# Antibody Fv mutants against a bacterial cupin type-2 domain-containing protein

Target sequence: MKITRLNECEPTPVNMAGIKGVVKQVPIGKADGAPNFSIRVFTLEPGGHTPHHSHESEHLNYILEGSGVALEGDTEHAIRQGDYLLVKPHEVHQYRNTGDKPLVFMCMVPSAYE

Starting Fv: VH: EVQLVESGGGLVQPGGSLRLSCAASGFTFSGYAMNWVRQAPGKGLEWVSWIELSSRETYYADSVKGRFTISRDNAKNSLSLQMNSLRDEDTAVYYCARSMYHDYYNGLDVWGQGTTVTVSS VL: DIQMTQSPSSVSASVGDRVTITCRASQGIHNGLAWYQQKPGKAPKFLIYAASKLQSGVPSRFSGSGSGTDFTLTISSLQPEDFATYYCLQYGYPTRTFGGGTKVEIK

Predicted complex (target, then binder):
């Protein structure tokens, strides 16, 4: 059994093209003995955003802290702490922190994706 | 089968222009960021440009900024590179390359065969 | 732009040898590094992403390591099909930079 806390996970800045102000942490993944599902946590600084992209795997998201927008294609949807989101396979999406505080969300994916 | 096929290369004089095209097939083109990469004769690889899947962002190598324009037409599954004010050092094989299908790991996972651009007096 | 210093520029090796190639970034790129193999007249082949993760279909004799500024590609037992030029690519920043390449030649 693995029991961990987010502050025990090494934060990894993500500074690639199409990404701004994103930090990734992986509290539970394949290396821990979770062959089917992994849990990632992303922290977006104010003005930060994830890639505007799509992927084959569905992603399950939960907003832990803060607020912002989720893009479905180019359509904005307001999101806030306590929201659950499903990104279906092949859906073009992006998360943006439009506020002045961190936007933190949990992202669960198939471990083969991670 | 996932494929990228470049076209539009040729011989051009310095100061001239060319437009390269890349036809994509076997995958959902509109779901991927795309790149141009070039390789001069006998030299290493040089990244040229990147474009986001809905054209909201673009980036260019310093060597081509202001002269080259990357664009895409998702309805036609095509990527383009407009090359203006061409110089001798732009002579290269130009590759179309797909960004890896992974949100935070960004390798170039699919490459075309390349198209040759020769800039010569 | 980030500079990538790749070494050696060439290496002569025999089938079965262990080959090590290094890349050094001018600034920290965390694990934003990929490795490519290129044979003459061919487009590059994607080997490794995130410094150490093998792309699907890449033989397990290839491995990558490192983070920050210093990265290594290792071929544990060189095979005849591995004679090629190898490139690293940094993608830890919005622009990207290839290393200068390492030619692996038959001894």
């Amino acid at each position: 059994m693995k029991i961990t806390r987010l502050n025990e996970c090494e934060p990894t800045p993500v500074n690639m093209a199409g990404i701004k102000g994103v930090v990734k942490q992986v509290p539970i993944g394949k290396a821990d003995g979770a062959p089917n599902f992994s849990i990632r946590v992303f922290t977006l600084e104010p003005g930060g955003h994830t890639p505007h992209h799509s992927h084959e795997s569905e992603h399950l998201n939960y907003i832990l802290e803060g607020s912002g927008v989720a893009l479905e294609g180019d359509t904005e949807h307001a999101i806030r702490q306590g929201d659950y989101l499903l990104v279906k396979p092949h859906e073009v999406h992006q998360y943006r922190n439009t506020g002045d505080k961190p936007l933190v969300f949990m992202c669960m994916v198939p471990s083969a994706y991670e | 089968e996932v494929q990228l096929v470049e076209s539009g290369g040729g011989l051009v004089q310095p100061g001239g222009s060319l437009r390269l095209s890349c036809a994509a097939s076997g995958f959902t083109f509109s779901g991927y960021a795309m790149n141009w990469v070039r390789q001069a004769p006998g030299k290493g690889l040089e990244w040229v440009s990147w474009i986001e899947l809905s054209s909201r962002e673009t980036y260019y190598a310093d060597s081509v900024k202001g002269r080259f324009t990357i664009s895409r037409d998702n309805a036609k599954n095509s990527l383009s590179l407009q090359m203006n004010s061409l110089r001798d050092e732009d002579t290269a094989v130009y590759y179309c390359a797909r960004s890896m299908y992974h949100d935070y790991y960004n390798g170039l996972d699919v490459w075309g065969q390349g198209t040759t651009v020769t800039v010569s007096s | 732009d980030i500079q990538m210093t790749q070494s050696p520029s060439s290496v002569s090796a025999s089938v079965g040898d262990r080959v090590t190639i290094t890349c050094r970034a001018s600034q920290g790129i965390h694990n934003g590094l990929a490795w490519y193999q290129q044979k003459p007249g061919k487009a590059p082949k994607f080997l490794i992403y995130a410094a150490s993760k093998l792309q699907s279909g890449v033989p397990s004799r290839f491995s990558g390591s490192g983070s920050g500024t210093d990265f290594t590609l290792t071929i544990s037992s060189l095979q005849p099909e591995d004679f090629a030029t190898y490139y690293c690519l940094q993608y830890g920043y919005p622009t990207r930079t290839f290393g200068g390449g390492t030619k692996v030649e038959i001894k």

Every structure here is a computer prediction, and every outcome is calculated from the modelled interface rather than measured.

## The heavy-chain loops

What does H:W50M/H:D103Q do to the starting design? (H: and L: mark the binder's heavy and light chains, each numbered sequentially; target residues have no prefix.)

Predicted affinity falls sharply. H:W50 in CDR-H2 lies against target A17 and G18, while H:D103 in CDR-H3 forms a salt bridge with R40 and a backbone hydrogen bond to Y113. The mutant cannot be placed reliably. Losing the broad ring, the negative charge or both could be responsible.

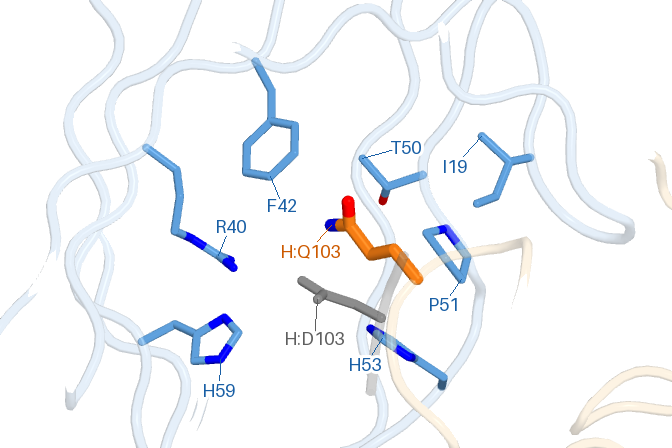
H:D103Q is overlaid on the earlier pose near target R40 and F42, with the old side chain gray, the new one orange and target residues blue. Dashes in these pictures mark polar contacts in a single prediction; some don't hold up in repeat predictions, and the text doesn't count them.

What if position 103 stays acidic, as in H:W50M/H:D103E?

This mutant also underperforms the start badly in silico, with no dependable binding geometry. Glutamate keeps the charge but reaches one carbon farther, which may misalign it with R40. Both mutants share H:W50M, however, so neither isolates position 103.

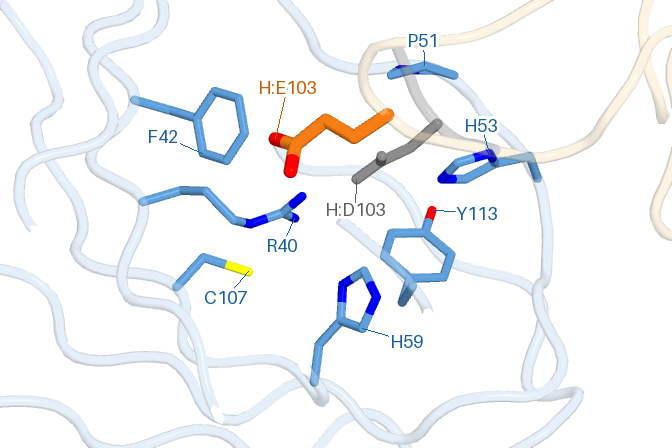
H:D103E is overlaid on the earlier pose near target R40, F42 and Y113.

How does H:L53Y fare alone?

It is expected to hurt greatly, so the start remains the best design so far. The CDR-H2 leucine nestles against target H52, H53 and V92. A larger, more rigid tyrosine may not fit this arrangement, though the mutant's placement is too uncertain to show a clash.

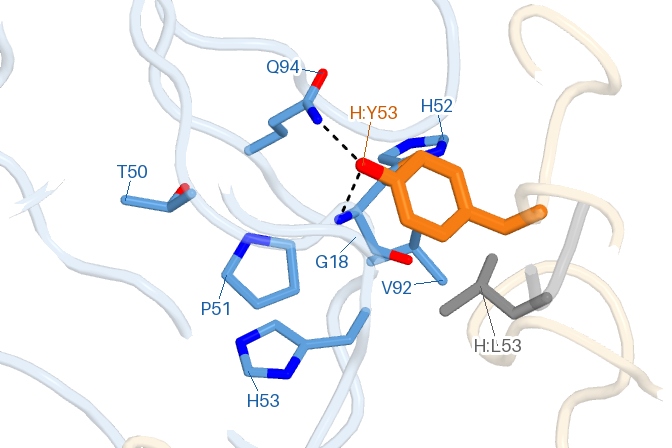
H:L53Y is shown with target H52, H53 and V92.

## CDR-L1 and target M16

What follows from adding a side chain with L:G32Q?

Predicted affinity rises, and the edit is carried forward. Glycine makes no consistent target contact, whereas glutamine reaches M16. Its methylene groups can lie against the nonpolar methionine, so the gain plausibly comes from covering more of that side chain.

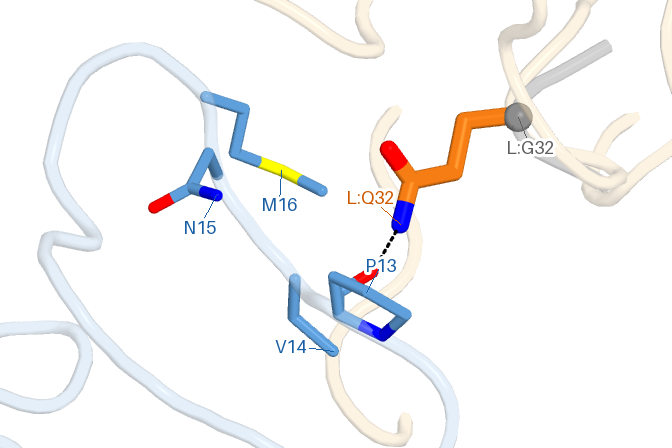
L:G32Q is shown beside target P13 through M16.

## CDR-H2 and the light-chain loops

With L:Q32 in place, how does H:L53Y/L:K53R compare?

It underperforms the best design so far by a wide margin in silico. Beforehand, H:L53 rests on target H52 and H53, and L:K53 in CDR-L2 only grazes E114. Afterwards, no trustworthy pose emerges. Arginine preserves the positive charge, making tyrosine the likelier cause, although the pair cannot establish that.

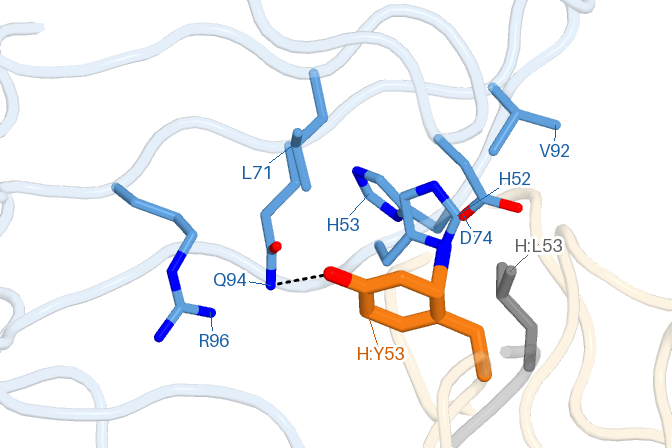
H:L53Y is shown among target H52, H53, L71 and V92.

What does H:L53Y do on the same background without the arginine?

Again, predicted affinity drops steeply. The leucine's packing against the two histidines gives way to an unresolved binding mode. Tyrosine is therefore enough to cause a large loss here, and the effect of L:K53R remains unknown.

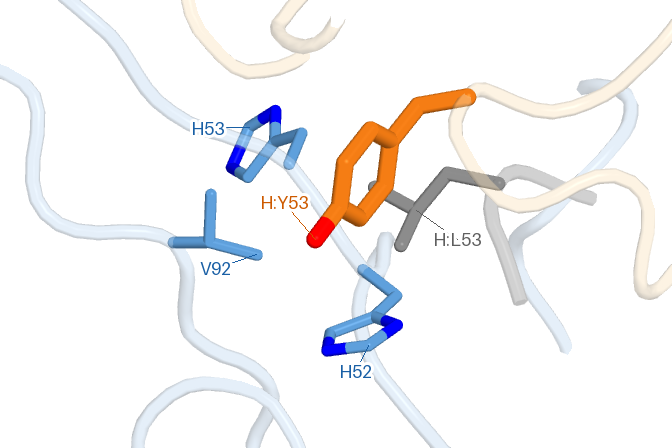
H:L53Y is shown next to target H52, H53 and V92.

How do the flanking positions respond to H:E52Y/H:S54N?

The pair is expected to hurt severely. H:E52 lies against target H52 and hydrogen-bonds to it, while H:S54 brushes H52 and D74. The new contacts cannot be assigned with confidence. Replacing a carboxylate with a bulky ring may disrupt this polar patch, but the asparagine could contribute too.

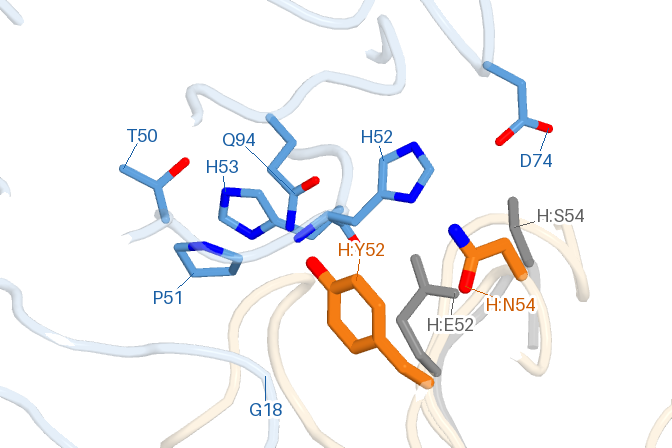
H:E52Y/H:S54N is overlaid on the earlier pose near target H52, H53 and D74.

What is the effect of H:W50P/L:Y93I?

Predicted affinity falls a long way. H:W50 covers A17 and G18, and L:Y93 in CDR-L3 skims N15, M16 and A17; the mutant has no reliable pose. Proline cannot supply tryptophan's flat surface and may distort the backbone. The isoleucine's share cannot be separated out.

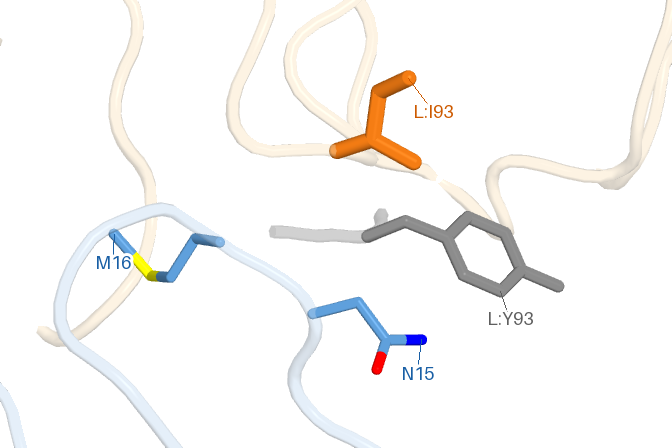
L:Y93I is shown with target N15 and M16.

What happens with H:L53Y/L:R96Q?

This mutant outperforms the best design so far in silico, and both edits are kept. H:Y53 rests on target H52 without leucine's contact to H53. In CDR-L3, L:R96 lightly touches A17, whereas glutamine makes no lasting contact. Elsewhere, H:E52 loses its contacts with H52, H:R56 loses a salt bridge to D74, and H:D103 approaches the like-charged E114.

These contacts do not explain the gain. Yet L:R96Q is all that distinguishes this mutant from H:L53Y on the same background, so removing the arginine may let the Fv sit in a way that accommodates tyrosine.

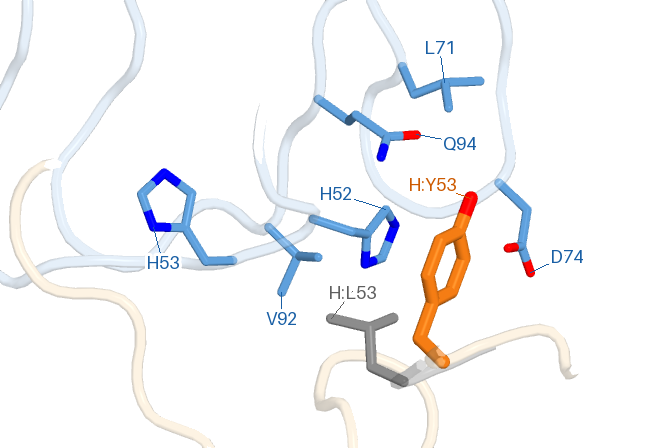
H:L53Y is shown near target H52, H53, D74 and V92.

## The heavy chain around target H52 and Y113

Where does H:G31A/H:M100N take the design?

Predicted affinity rises markedly, and both edits stay. In CDR-H1, H:A31 retains glycine's backbone hydrogen bond to target H52 and adds packing against V92, a suitable partner for a methyl group. Position 100 in CDR-H3 makes no persistent contact with either side chain, but its neighbour H:Y101 now meets A17.

L:Q32 also gains a hydrogen bond to the P13 backbone, and H:D103 is no longer close to E114. Added packing and a resettled CDR-H3 may both matter; neither edit is tested alone.

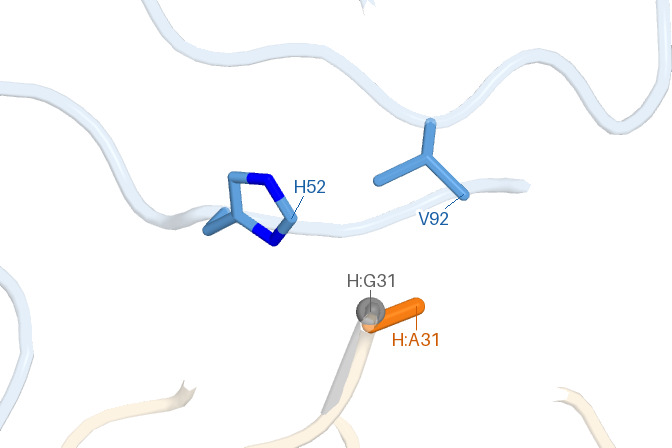
H:G31A is shown with target H52 and V92.

What does a return to leucine, H:Y53L, do now?

It is expected to hurt, so tyrosine stays. Leucine contacts target H52 and V92, H:E52 regains H52, and H:S54 hydrogen-bonds to D74. In exchange, H:A31 loses its hydrogen bond and its V92 packing, and H:E52 loses a salt bridge to target R96. Those losses seem to outweigh the gains, suggesting that the preferred residue at position 53 depends on the rest of the binder.

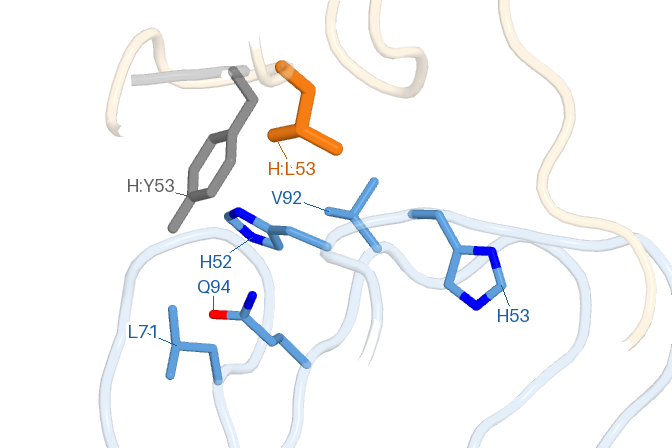
H:Y53L is shown among target H52, H53 and V92.

How does CDR-H3 respond to H:H102L/H:D103Q?

The mutant underperforms in silico. H:H102 leans on Y113 and hydrogen-bonds to its backbone, whereas leucine, with no polar side-chain atoms, contacts target H55 instead. H:Q103 still packs and hydrogen-bonds with Y113 and also touches E114, but lacks aspartate's salt bridges to K24 and R40. A neutral amide probably suits that basic patch less well, though either edit could account for the loss.

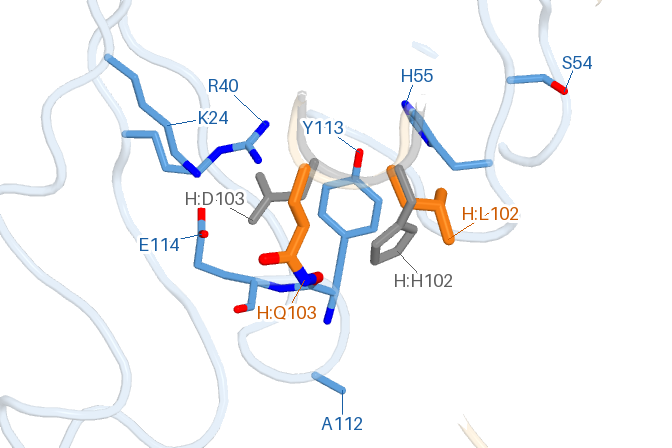
H:H102L/H:D103Q is shown with target K24, R40, H55 and Y113.

## The target loop from M16 to I19

What comes of L:Y91I in CDR-L3?

It is expected to help, and it joins the best design so far. Both side chains lie against M16, and the only new feature is H:D103 nearing E114 again, so the contacts offer no clear explanation. Compact, nonpolar isoleucine may simply fit the methionine better.

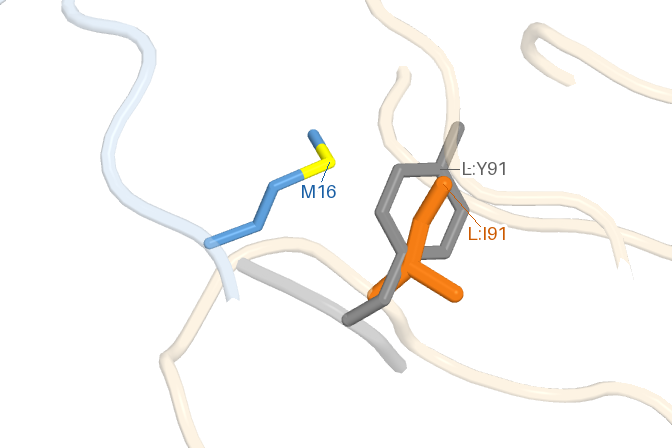
L:Y91I is shown beside target M16.

How does H:W50L/H:Y101N fare?

Predicted affinity falls heavily. H:L50 keeps A17 but loses G18. H:Y101 spans A17, I19, P51 and H53, hydrogen-bonding with A17 and H53, whereas asparagine merely grazes Y113.

The binder shifts: H:Y53 gains P51 and H53, and H:R56 pairs with D74, but H:A31 loses its contacts and H:D103 its packing against Y113. Shrinking both aromatics probably removes surface that holds the Fv in position.

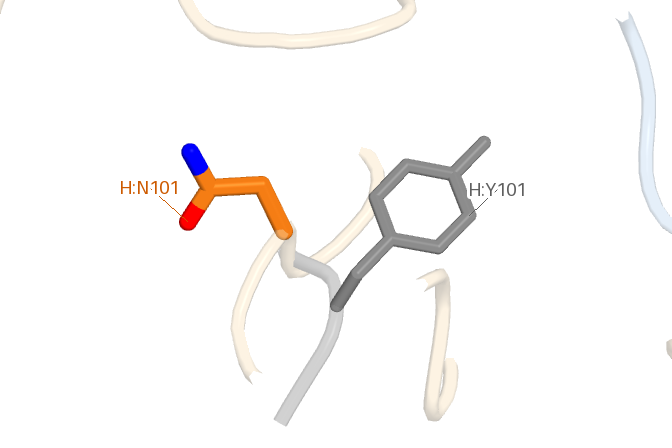
H:Y101N is shown with the old binder overlaid on the new pose and no target residue near enough to draw.

What does the isomer swap L:I91L do?

Leucine underperforms isoleucine in silico and is not kept. Packing against M16 dwindles to glancing contact with N15 and M16, and L:Q32 loses its hydrogen bond to the P13 backbone. Since the side chains match in size, the position of the branch probably matters.

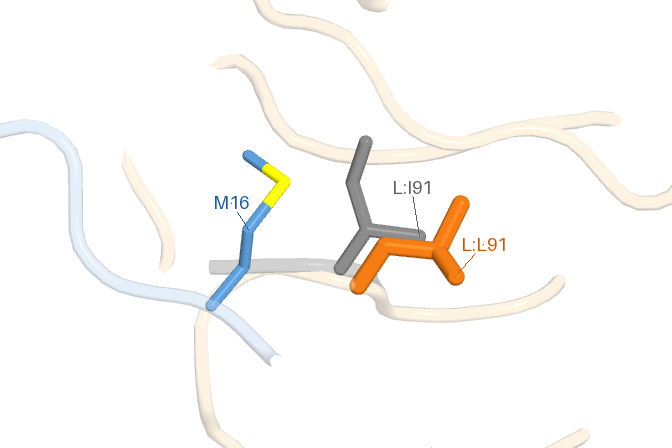
L:I91L is shown beside target M16.

## The whole interface

The best design overall carries H:G31A/H:L53Y/H:M100N/L:G32Q/L:Y91I/L:R96Q. It far outperforms the start in silico, and its interface is predicted with confidence.

Its sequence: VH: EVQLVESGGGLVQPGGSLRLSCAASGFTFSAYAMNWVRQAPGKGLEWVSWIEYSSRETYYADSVKGRFTISRDNAKNSLSLQMNSLRDEDTAVYYCARSNYHDYYNGLDVWGQGTTVTVSS VL: DIQMTQSPSSVSASVGDRVTITCRASQGIHNQLAWYQQKPGKAPKFLIYAASKLQSGVPSRFSGSGSGTDFTLTISSLQPEDFATYYCLQIGYPTQTFGGGTKVEIK

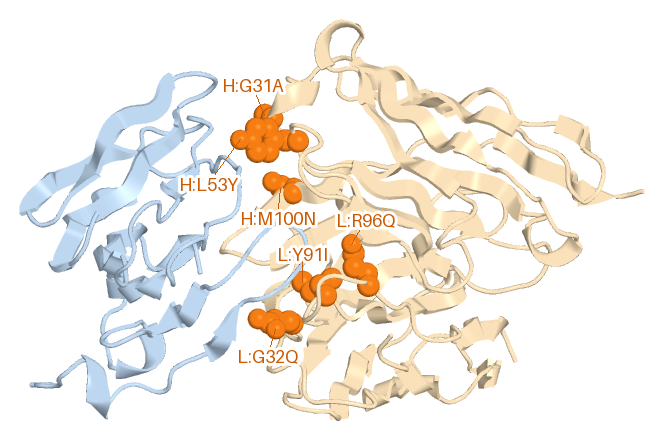
The whole final complex shows the target in pale blue and the binder in pale orange, with side chains that differ from the start as orange spheres.

The predictions favor broad aromatics around target A17 to I19 and P51: H:W50, H:Y101 and the unedited H:Y104, which also reaches V22 and F42. They favor acidic H:D103 facing K24 and R40, with H:H102 hydrogen-bonding to Y113. Around M16, they prefer beta-branched L:I91 and L:Q32, which both packs and bonds to the P13 backbone. Near target H52 and V92, they favor small H:A31, introduced with H:N100, and aromatic H:Y53, provided L:Q96 is present. H:E52 supplies a negative charge opposite target R96.

They argue against tyrosine at H:53 while L:R96 remains, and against leucine at L:91. They also disfavor shrinking H:W50 or H:Y101 and neutralizing H:E52 or H:D103, although that advice rests on paired edits.